Editing a nanobody against a bacterial DUF3343 protein

The target is a bacterial DUF3343 domain-containing protein.

Target sequence: MSGSPYAVVLVPSTSHAIRGERALNMAGITSKLIPVPRTISSECGVCLRIAHHDREAVKKALNEARVPIHRIVDV

Starting nanobody, numbered sequentially along the chain: QVQLVESGGGLVQAGGSLTLSCVASGRTSDFRKVGWFRQAPGKEREFVAAIYLRLRFTNYADSVKGRFTISRDDAKNTVYLQMNSLKPEETAVYYCAALVIRPSGGGGPTTYYWGQGTQVTVSS

Here is the predicted structure of the unmutated complex.
Amino acid sequence: MSGSPYAVVLVPSTSHAIRGERALNMAGITSKLIPVPRTISSECGVCLRIAHHDREAVKKALNEARVPIHRIVDV
Amino acid sequence: QVQLVESGGGLVQAGGSLTLSCVASGRTSDFRKVGWFRQAPGKEREFVAAIYLRLRFTNYADSVKGRFTISRDDAKNTVYLQMNSLKPEETAVYYCAALVIRPSGGGGPTTYYWGQGTQVTVSS
């Protein structure tokens, strides 16, 4: 059971993250580009932070925009 | 400018039903998401349900799935929350919220508008 208010969306590259942010904005989903948390990956990179309750809507929006998702991880 | 006004709250016995309304006024064409949140005394505001207008998608908190239904009437600029089989722990102030998107060329961040809230009290 997760009580986290946020999740992060991992994508293949910074350019995918930027495209993703735009797609989410157009769909009315608040997001923020943040560095990938070190607890998730030791590699540098950027991901999208979202509200946890938007998780299913985010999947739909990014799929329609053809932005691949590697993982969505609760934080 | 946008205003949201909730109504329909009140006192109801456990197992009862209520319908909340959220009437929007002002420019509503830029709305992308409209939802309901609730806040019980001493607790943080929590998500209840939302309509994602462009995605044509609805979502519910797990605790209310199957009992609550969000819907809209575009002609009246109104979003409804039908609440069935209410439980005492659902006593809270219920807020309507709308997320408005700015066009990318126009600048500015997305903006949430919030209503004043309507009290729902579920007695055992």

All structures and binding outcomes here are predictions from modeled interfaces, not measurements.

The first mutant, Y52K+I101V+R102Q+Y112R, is predicted to bind far worse than the starting design, our initial reference. It yields no reliable complex. In the reference, Tyr52 of CDR2 lies against target Ile29, Asp54 and Ala57 and hydrogen bonds to Asp54, while Ile101 of CDR3 contacts target Asn25 and Met26. Binder Arg102 and Tyr112 only graze the surface. Losing the Tyr52 ring is a plausible cause, but the edits cannot be separated.

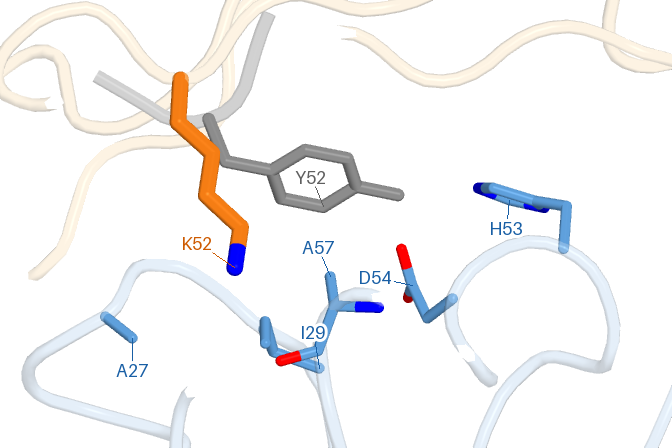
Y52K overlaid on the earlier pose near target Ile29, Asp54 and Ala57, with the old side chain gray, the new one orange and target residues blue. Each close-up shows one of several predicted models, with close polar atoms joined by dashes; the description keeps to bonds found in a majority of the models.

I101L is predicted to be harmless. Leucine keeps the contact with target Met26 but lets go of Asn25, and binder Glu44 picks up target Ser2. Either aliphatic shape seems adequate beside the methionine. The reference stays.

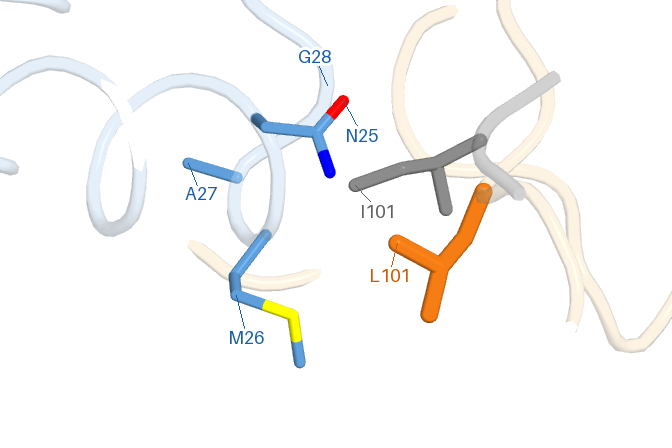
I101L beside target Asn25 and Met26.

G108P leaves predicted binding about the same. Neither glycine nor proline at this CDR3 position holds a steady contact. Neighboring Pro109 now reaches target Asn25, without evident benefit, so the edit is not kept.

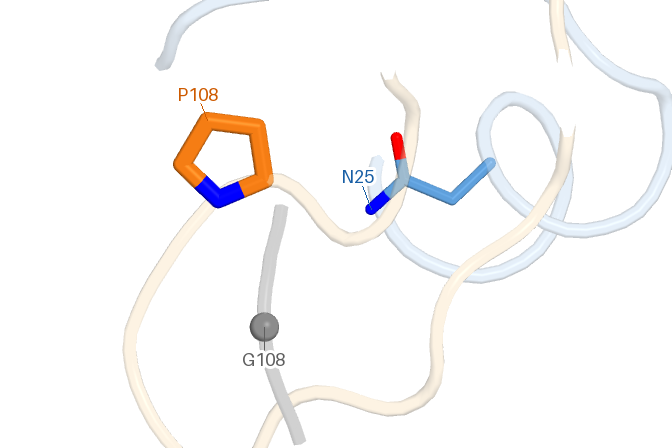
G108P near target Asn25, with the old binder overlaid on the new pose.

Y52G+L99I+I101Y+S104K underperforms badly in silico, with no dependable pose. Glycine removes the Tyr52 ring and hydroxyl altogether. The mutant also reshapes Leu99, which rested on target Gly28, and enlarges Ile101, while Ser104 had no steady contact to lose. Position 52 is again a suspect.

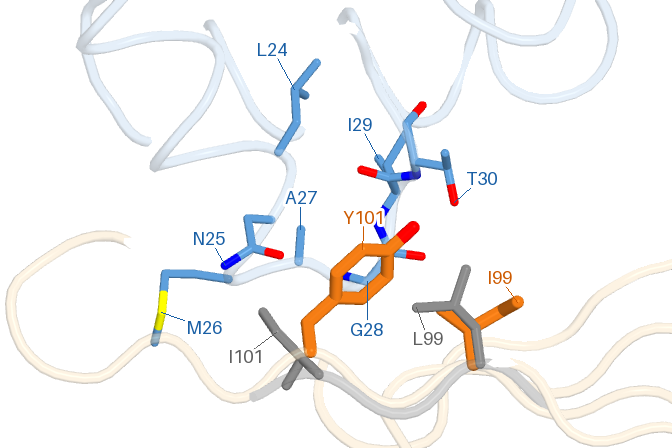
I101Y and L99I overlaid on the earlier pose near target Asn25, Met26 and Gly28.

T110D is about even with the reference by the score. The CDR3 threonine only brushed target Asn25 and Thr30, whereas aspartate sits against Thr30 and hydrogen bonds to it. Binder Arg54 and Ile101 gain contacts too, but Arg32 loses target Ala27 and its hydrogen bond to the Met26 backbone, and Leu99 leaves Gly28. The changes appear to cancel, and the edit is dropped.

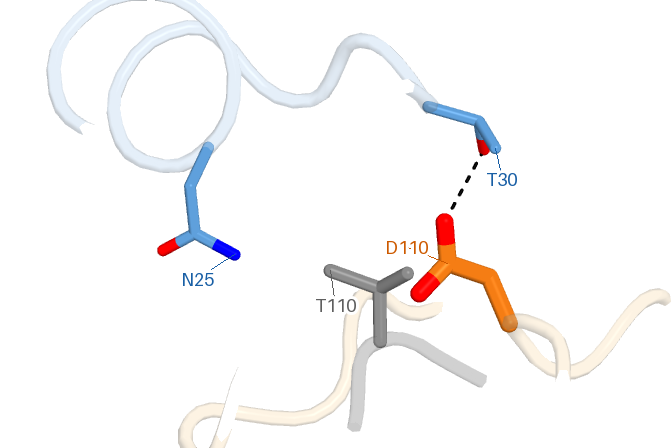
T110D with target Asn25 and Thr30.

K33S+L55V+N59V+R102K is predicted to bind much more weakly, and its placement is uncertain. In the reference, Lys33 of CDR1 hydrogen bonds to target His53 and forms a salt bridge with Asp54. In CDR2, Asn59 hydrogen bonds to the His53 backbone, and Leu55 nestles among target Ala27, Ala57, Lys60 and Ala61. Shorter or nonpolar replacements may give up too much of this at once.

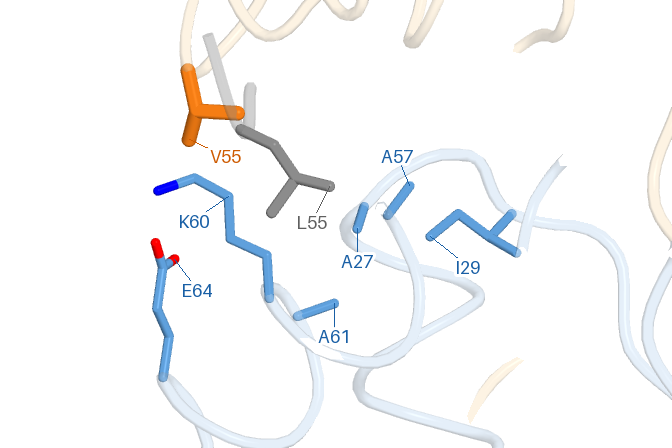
L55V overlaid on the earlier pose among target Ala27, Ala57, Lys60 and Ala61.

L99K is predicted to bind better and becomes the reference. Lysine rests on target Gly28 just as leucine did, so the contacts do not explain the gain. Possibly a flexible chain with a polar tip suits this loop, where the target's Thr30 is nearby.

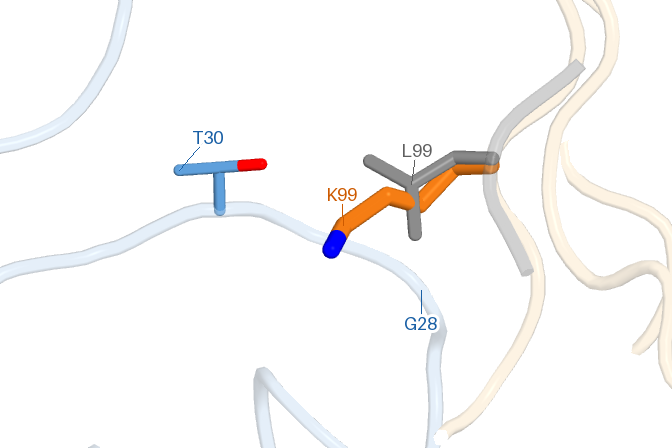
L99K beside target Gly28 and Thr30.

T110S makes no real difference in silico. A faint contact with target Thr30 gives way to an equally faint one with Asn25. Neither small hydroxyl side chain engages the target much, and threonine stays.

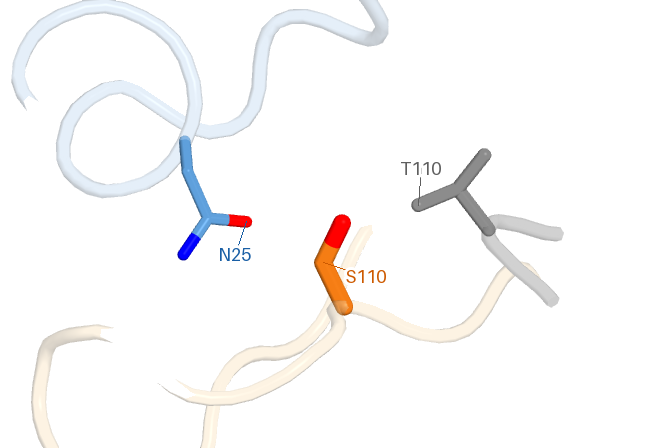
T110S near target Asn25, with the old binder overlaid on the new pose.

Y52R is predicted to be very harmful, and this lone edit is enough to leave no trustworthy complex. Arginine could in principle pair with target Asp54, but it probably cannot replace a flat ring seated against Ile29 and Ala57. The earlier mutants carrying lysine or glycine here fit that reading.

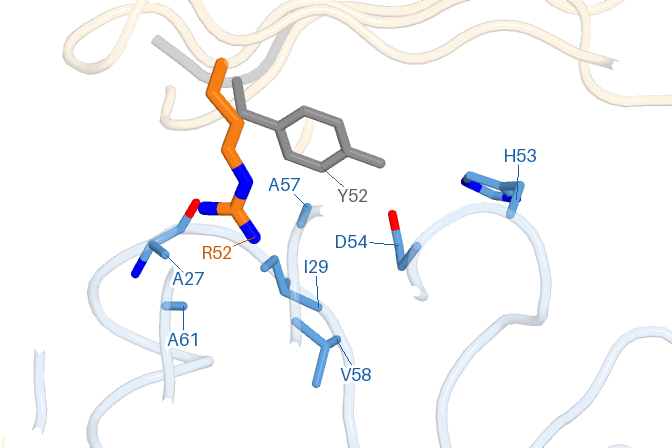
Y52R overlaid on the earlier pose near target Ile29, Asp54 and Ala57.

R54E+L55R+F57L+Y112L is far inferior by the score and finds no convincing pose. Binder Arg54 only skimmed target Met26, and Tyr112 had no steady contact. The other edits hit the CDR2 face against the target's helices: arginine brings charge to the alanine-rich patch beside Lys60, and leucine replaces the Phe57 ring that covered target Glu56, Ala57 and Lys60. Either could contribute.

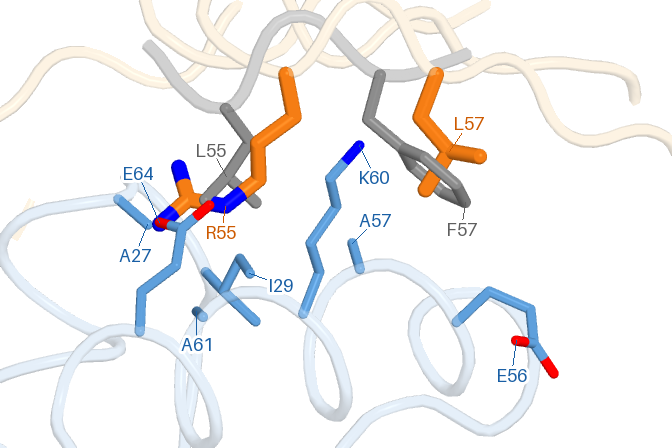
L55R and F57L near target Ala27, Glu56, Ala57 and Lys60.

K33L+R54F+L55W+Y112L is also predicted to bind far worse, with no credible docking. Leucine cannot make the polar bonds of Lys33 to target His53 and Asp54, and tryptophan may be too large for the spot Leu55 fills. Neither explanation is isolated.

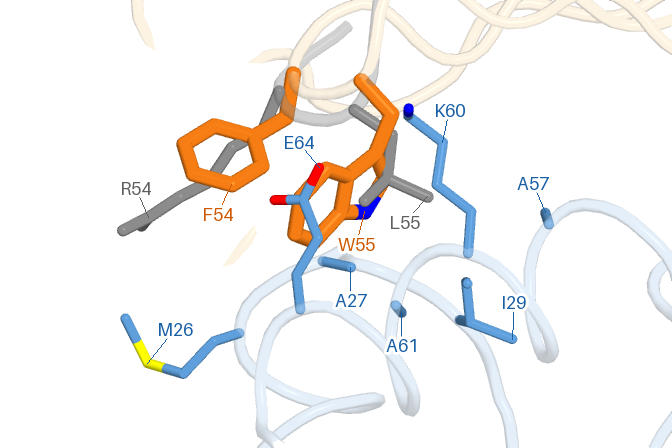
L55W and R54F near target Met26, Ala27, Ala57 and Ala61.

L55I+P109Y+T110L+Y112T outperforms the reference in silico and replaces it, with all its edits carried forward. Ile55 keeps the leucine's partners and also reaches target Glu64. Leu110 lies along target Asn25, Gly28 and Ile29, where threonine hardly engaged. Tyr109 and Thr112, like their predecessors, make no steady contact. Meanwhile binder Arg32 shifts its packing from target Ala27 to Met26, and Lys33 gains Gly28. Broader nonpolar coverage from positions 55 and 110 is a reasonable explanation, though no single edit can be credited.

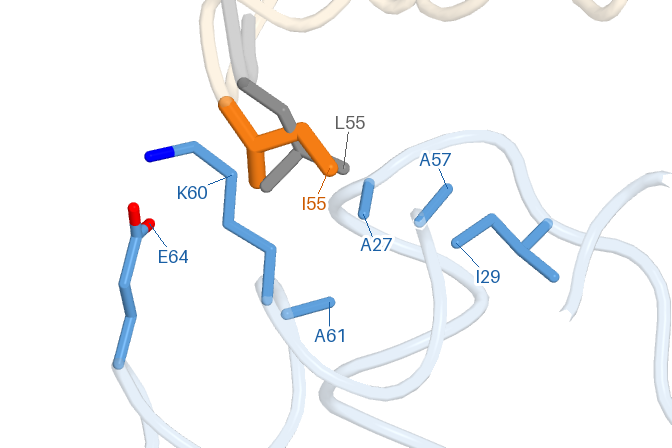
L55I among target Ala27, Ala57, Lys60, Ala61 and Glu64.

For K33R+I55T+G108K+L110F, the prediction is much weaker binding, without a well-defined complex. Threonine makes position 55 smaller and more polar, and phenylalanine adds bulk where Leu110 followed the target surface. Arg33 keeps its charge but changes shape, and Lys108 adds a long chain where glycine grazed target Asn25. The blame could be shared.

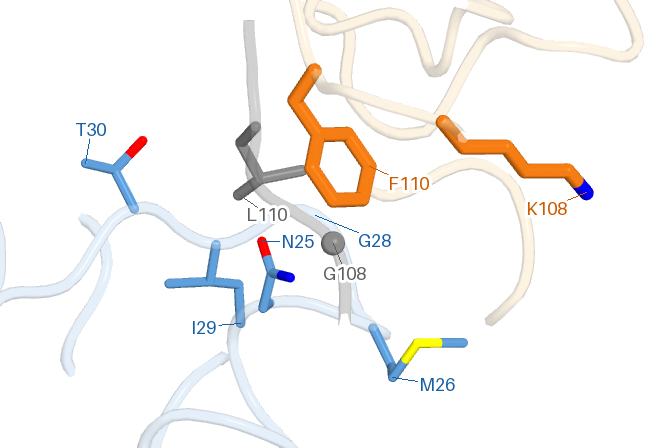
L110F and G108K near target Asn25, Gly28 and Ile29.

K33Y+F57Y+N59E+L110Y is predicted to be strongly harmful. This mutant does have a pose to inspect. Tyr57 retains the phenylalanine's contacts, but Tyr33 loses the polar bonds to target His53 and Asp54. Glu59 loses the hydrogen bond to the His53 backbone and sits near target Glu56, where like charges may repel. Tyr110 makes only glancing contact, and Lys99 leaves target Gly28. Although binder Arg54 gains target Ala27, the interface seems to loosen in several places.

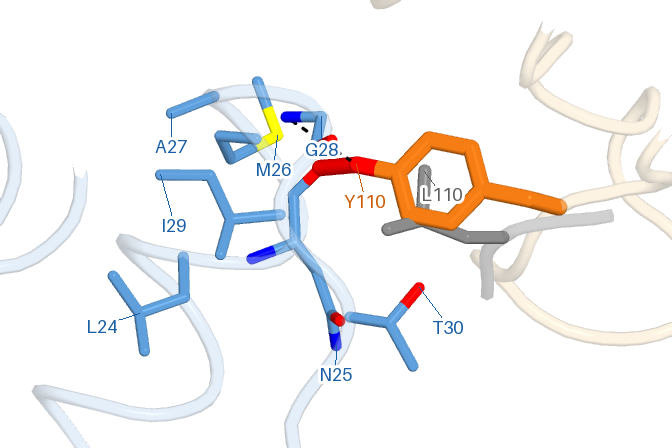
L110Y near target Asn25, Ile29 and Thr30.

R54A is predicted to be harmless. Alanine skims target Met26 and Ala27 as lightly as arginine did, and binder Ile101 gains target Asn25. The long charged side chain appears dispensable, but the reference is unchanged.

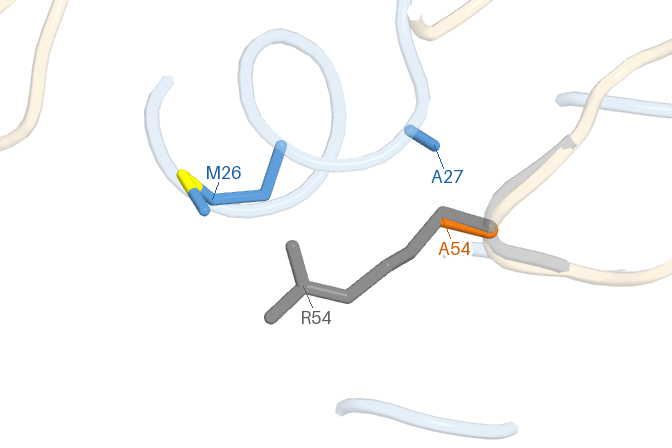
R54A beside target Met26 and Ala27.

K33Y alone is roughly level with the reference by the score and is not adopted. Tyrosine stays against target Gly28 but gives up the His53 hydrogen bond and the Asp54 salt bridge. Binder Lys99 loses target Gly28, while Ile101 gains Asn25. So the salt bridge looks less essential than one might guess, and the large drop with K33Y+F57Y+N59E+L110Y probably needed at least one of the other edits.

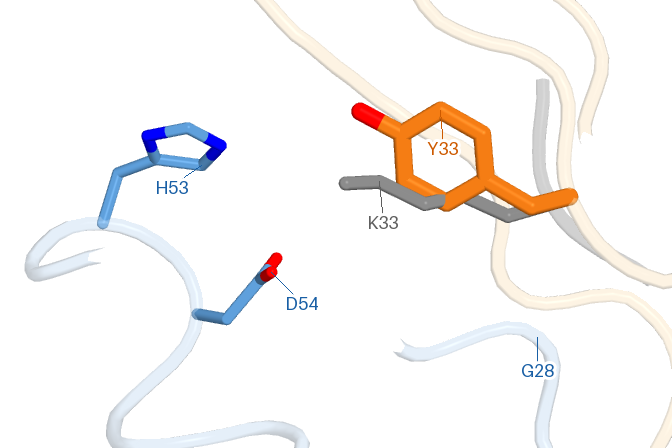
K33Y with target Gly28, His53 and Asp54.

With R54K, predicted binding hardly moves. Lysine keeps the charge and only brushes target Met26, consistent with a peripheral position. Arginine stays.

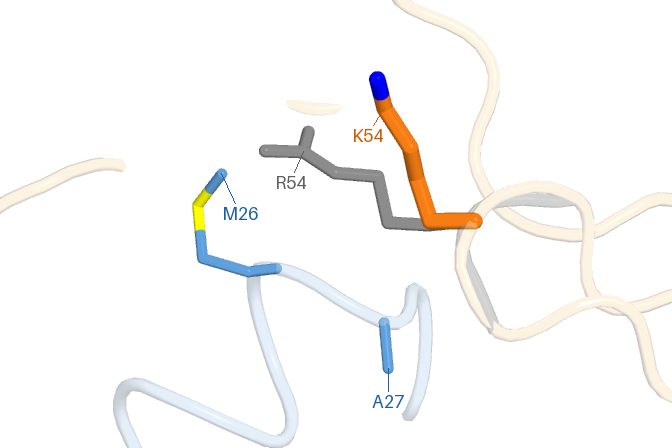
R54K beside target Met26 and Ala27.

F57W is predicted to bind about as tightly as the reference. Tryptophan covers the same target Glu56, Ala57 and Lys60, so the larger ring seems to fit without adding anything. It is not kept.

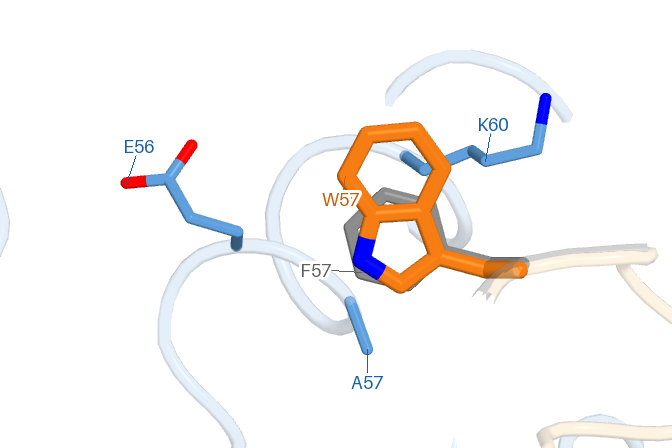
F57W against target Glu56, Ala57 and Lys60.

The best design is therefore the start with L55I+L99K+P109Y+T110L+Y112T. It is predicted to bind far better than the starting nanobody, with a confidently modeled interface in which Lys99 also hydrogen bonds to target Thr30.

Final sequence: QVQLVESGGGLVQAGGSLTLSCVASGRTSDFRKVGWFRQAPGKEREFVAAIYLRIRFTNYADSVKGRFTISRDDAKNTVYLQMNSLKPEETAVYYCAAKVIRPSGGGGYLTTYWGQGTQVTVSS

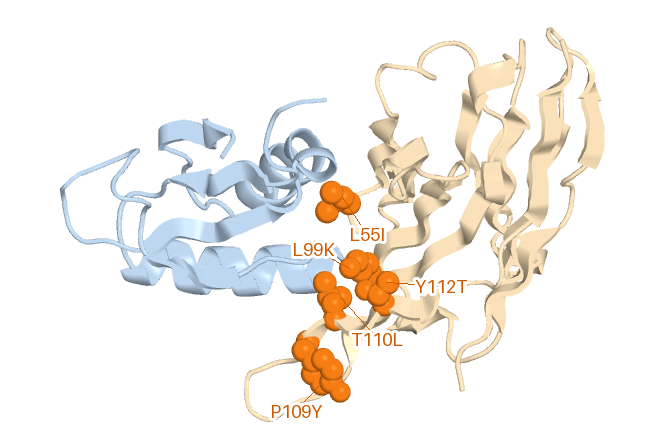
The final complex, with the target pale blue, the binder pale orange and side chains that differ from the start as orange spheres.

For this target, the predictions favor a nonpolar CDR2 face against the helices. That means tyrosine at binder position 52 to cover target Ile29 and Ala57 and bond to Asp54, isoleucine or leucine at 55 for the alanine-rich patch, and an aromatic ring at 57. Target His53 is held by framework Phe37 and Phe47, which were never varied, and by Asn59 and Lys33, though tyrosine is tolerated at 33.

Along the target stretch from Asn25 to Thr30, the predictions favor lysine at binder position 99, isoleucine or leucine at 101, and probably leucine at 110, with the untested Arg32 bonding to the Met26 backbone. Binder position 54 accepts alanine or lysine, and 108 accepts proline.

The clearest thing to avoid is replacing Tyr52, especially with arginine. Small, charged or bulky residues at 55, aromatics at 110, and valine or glutamate at 59 also appear only in mutants predicted to bind far worse, but always alongside other edits, so those warnings are less certain.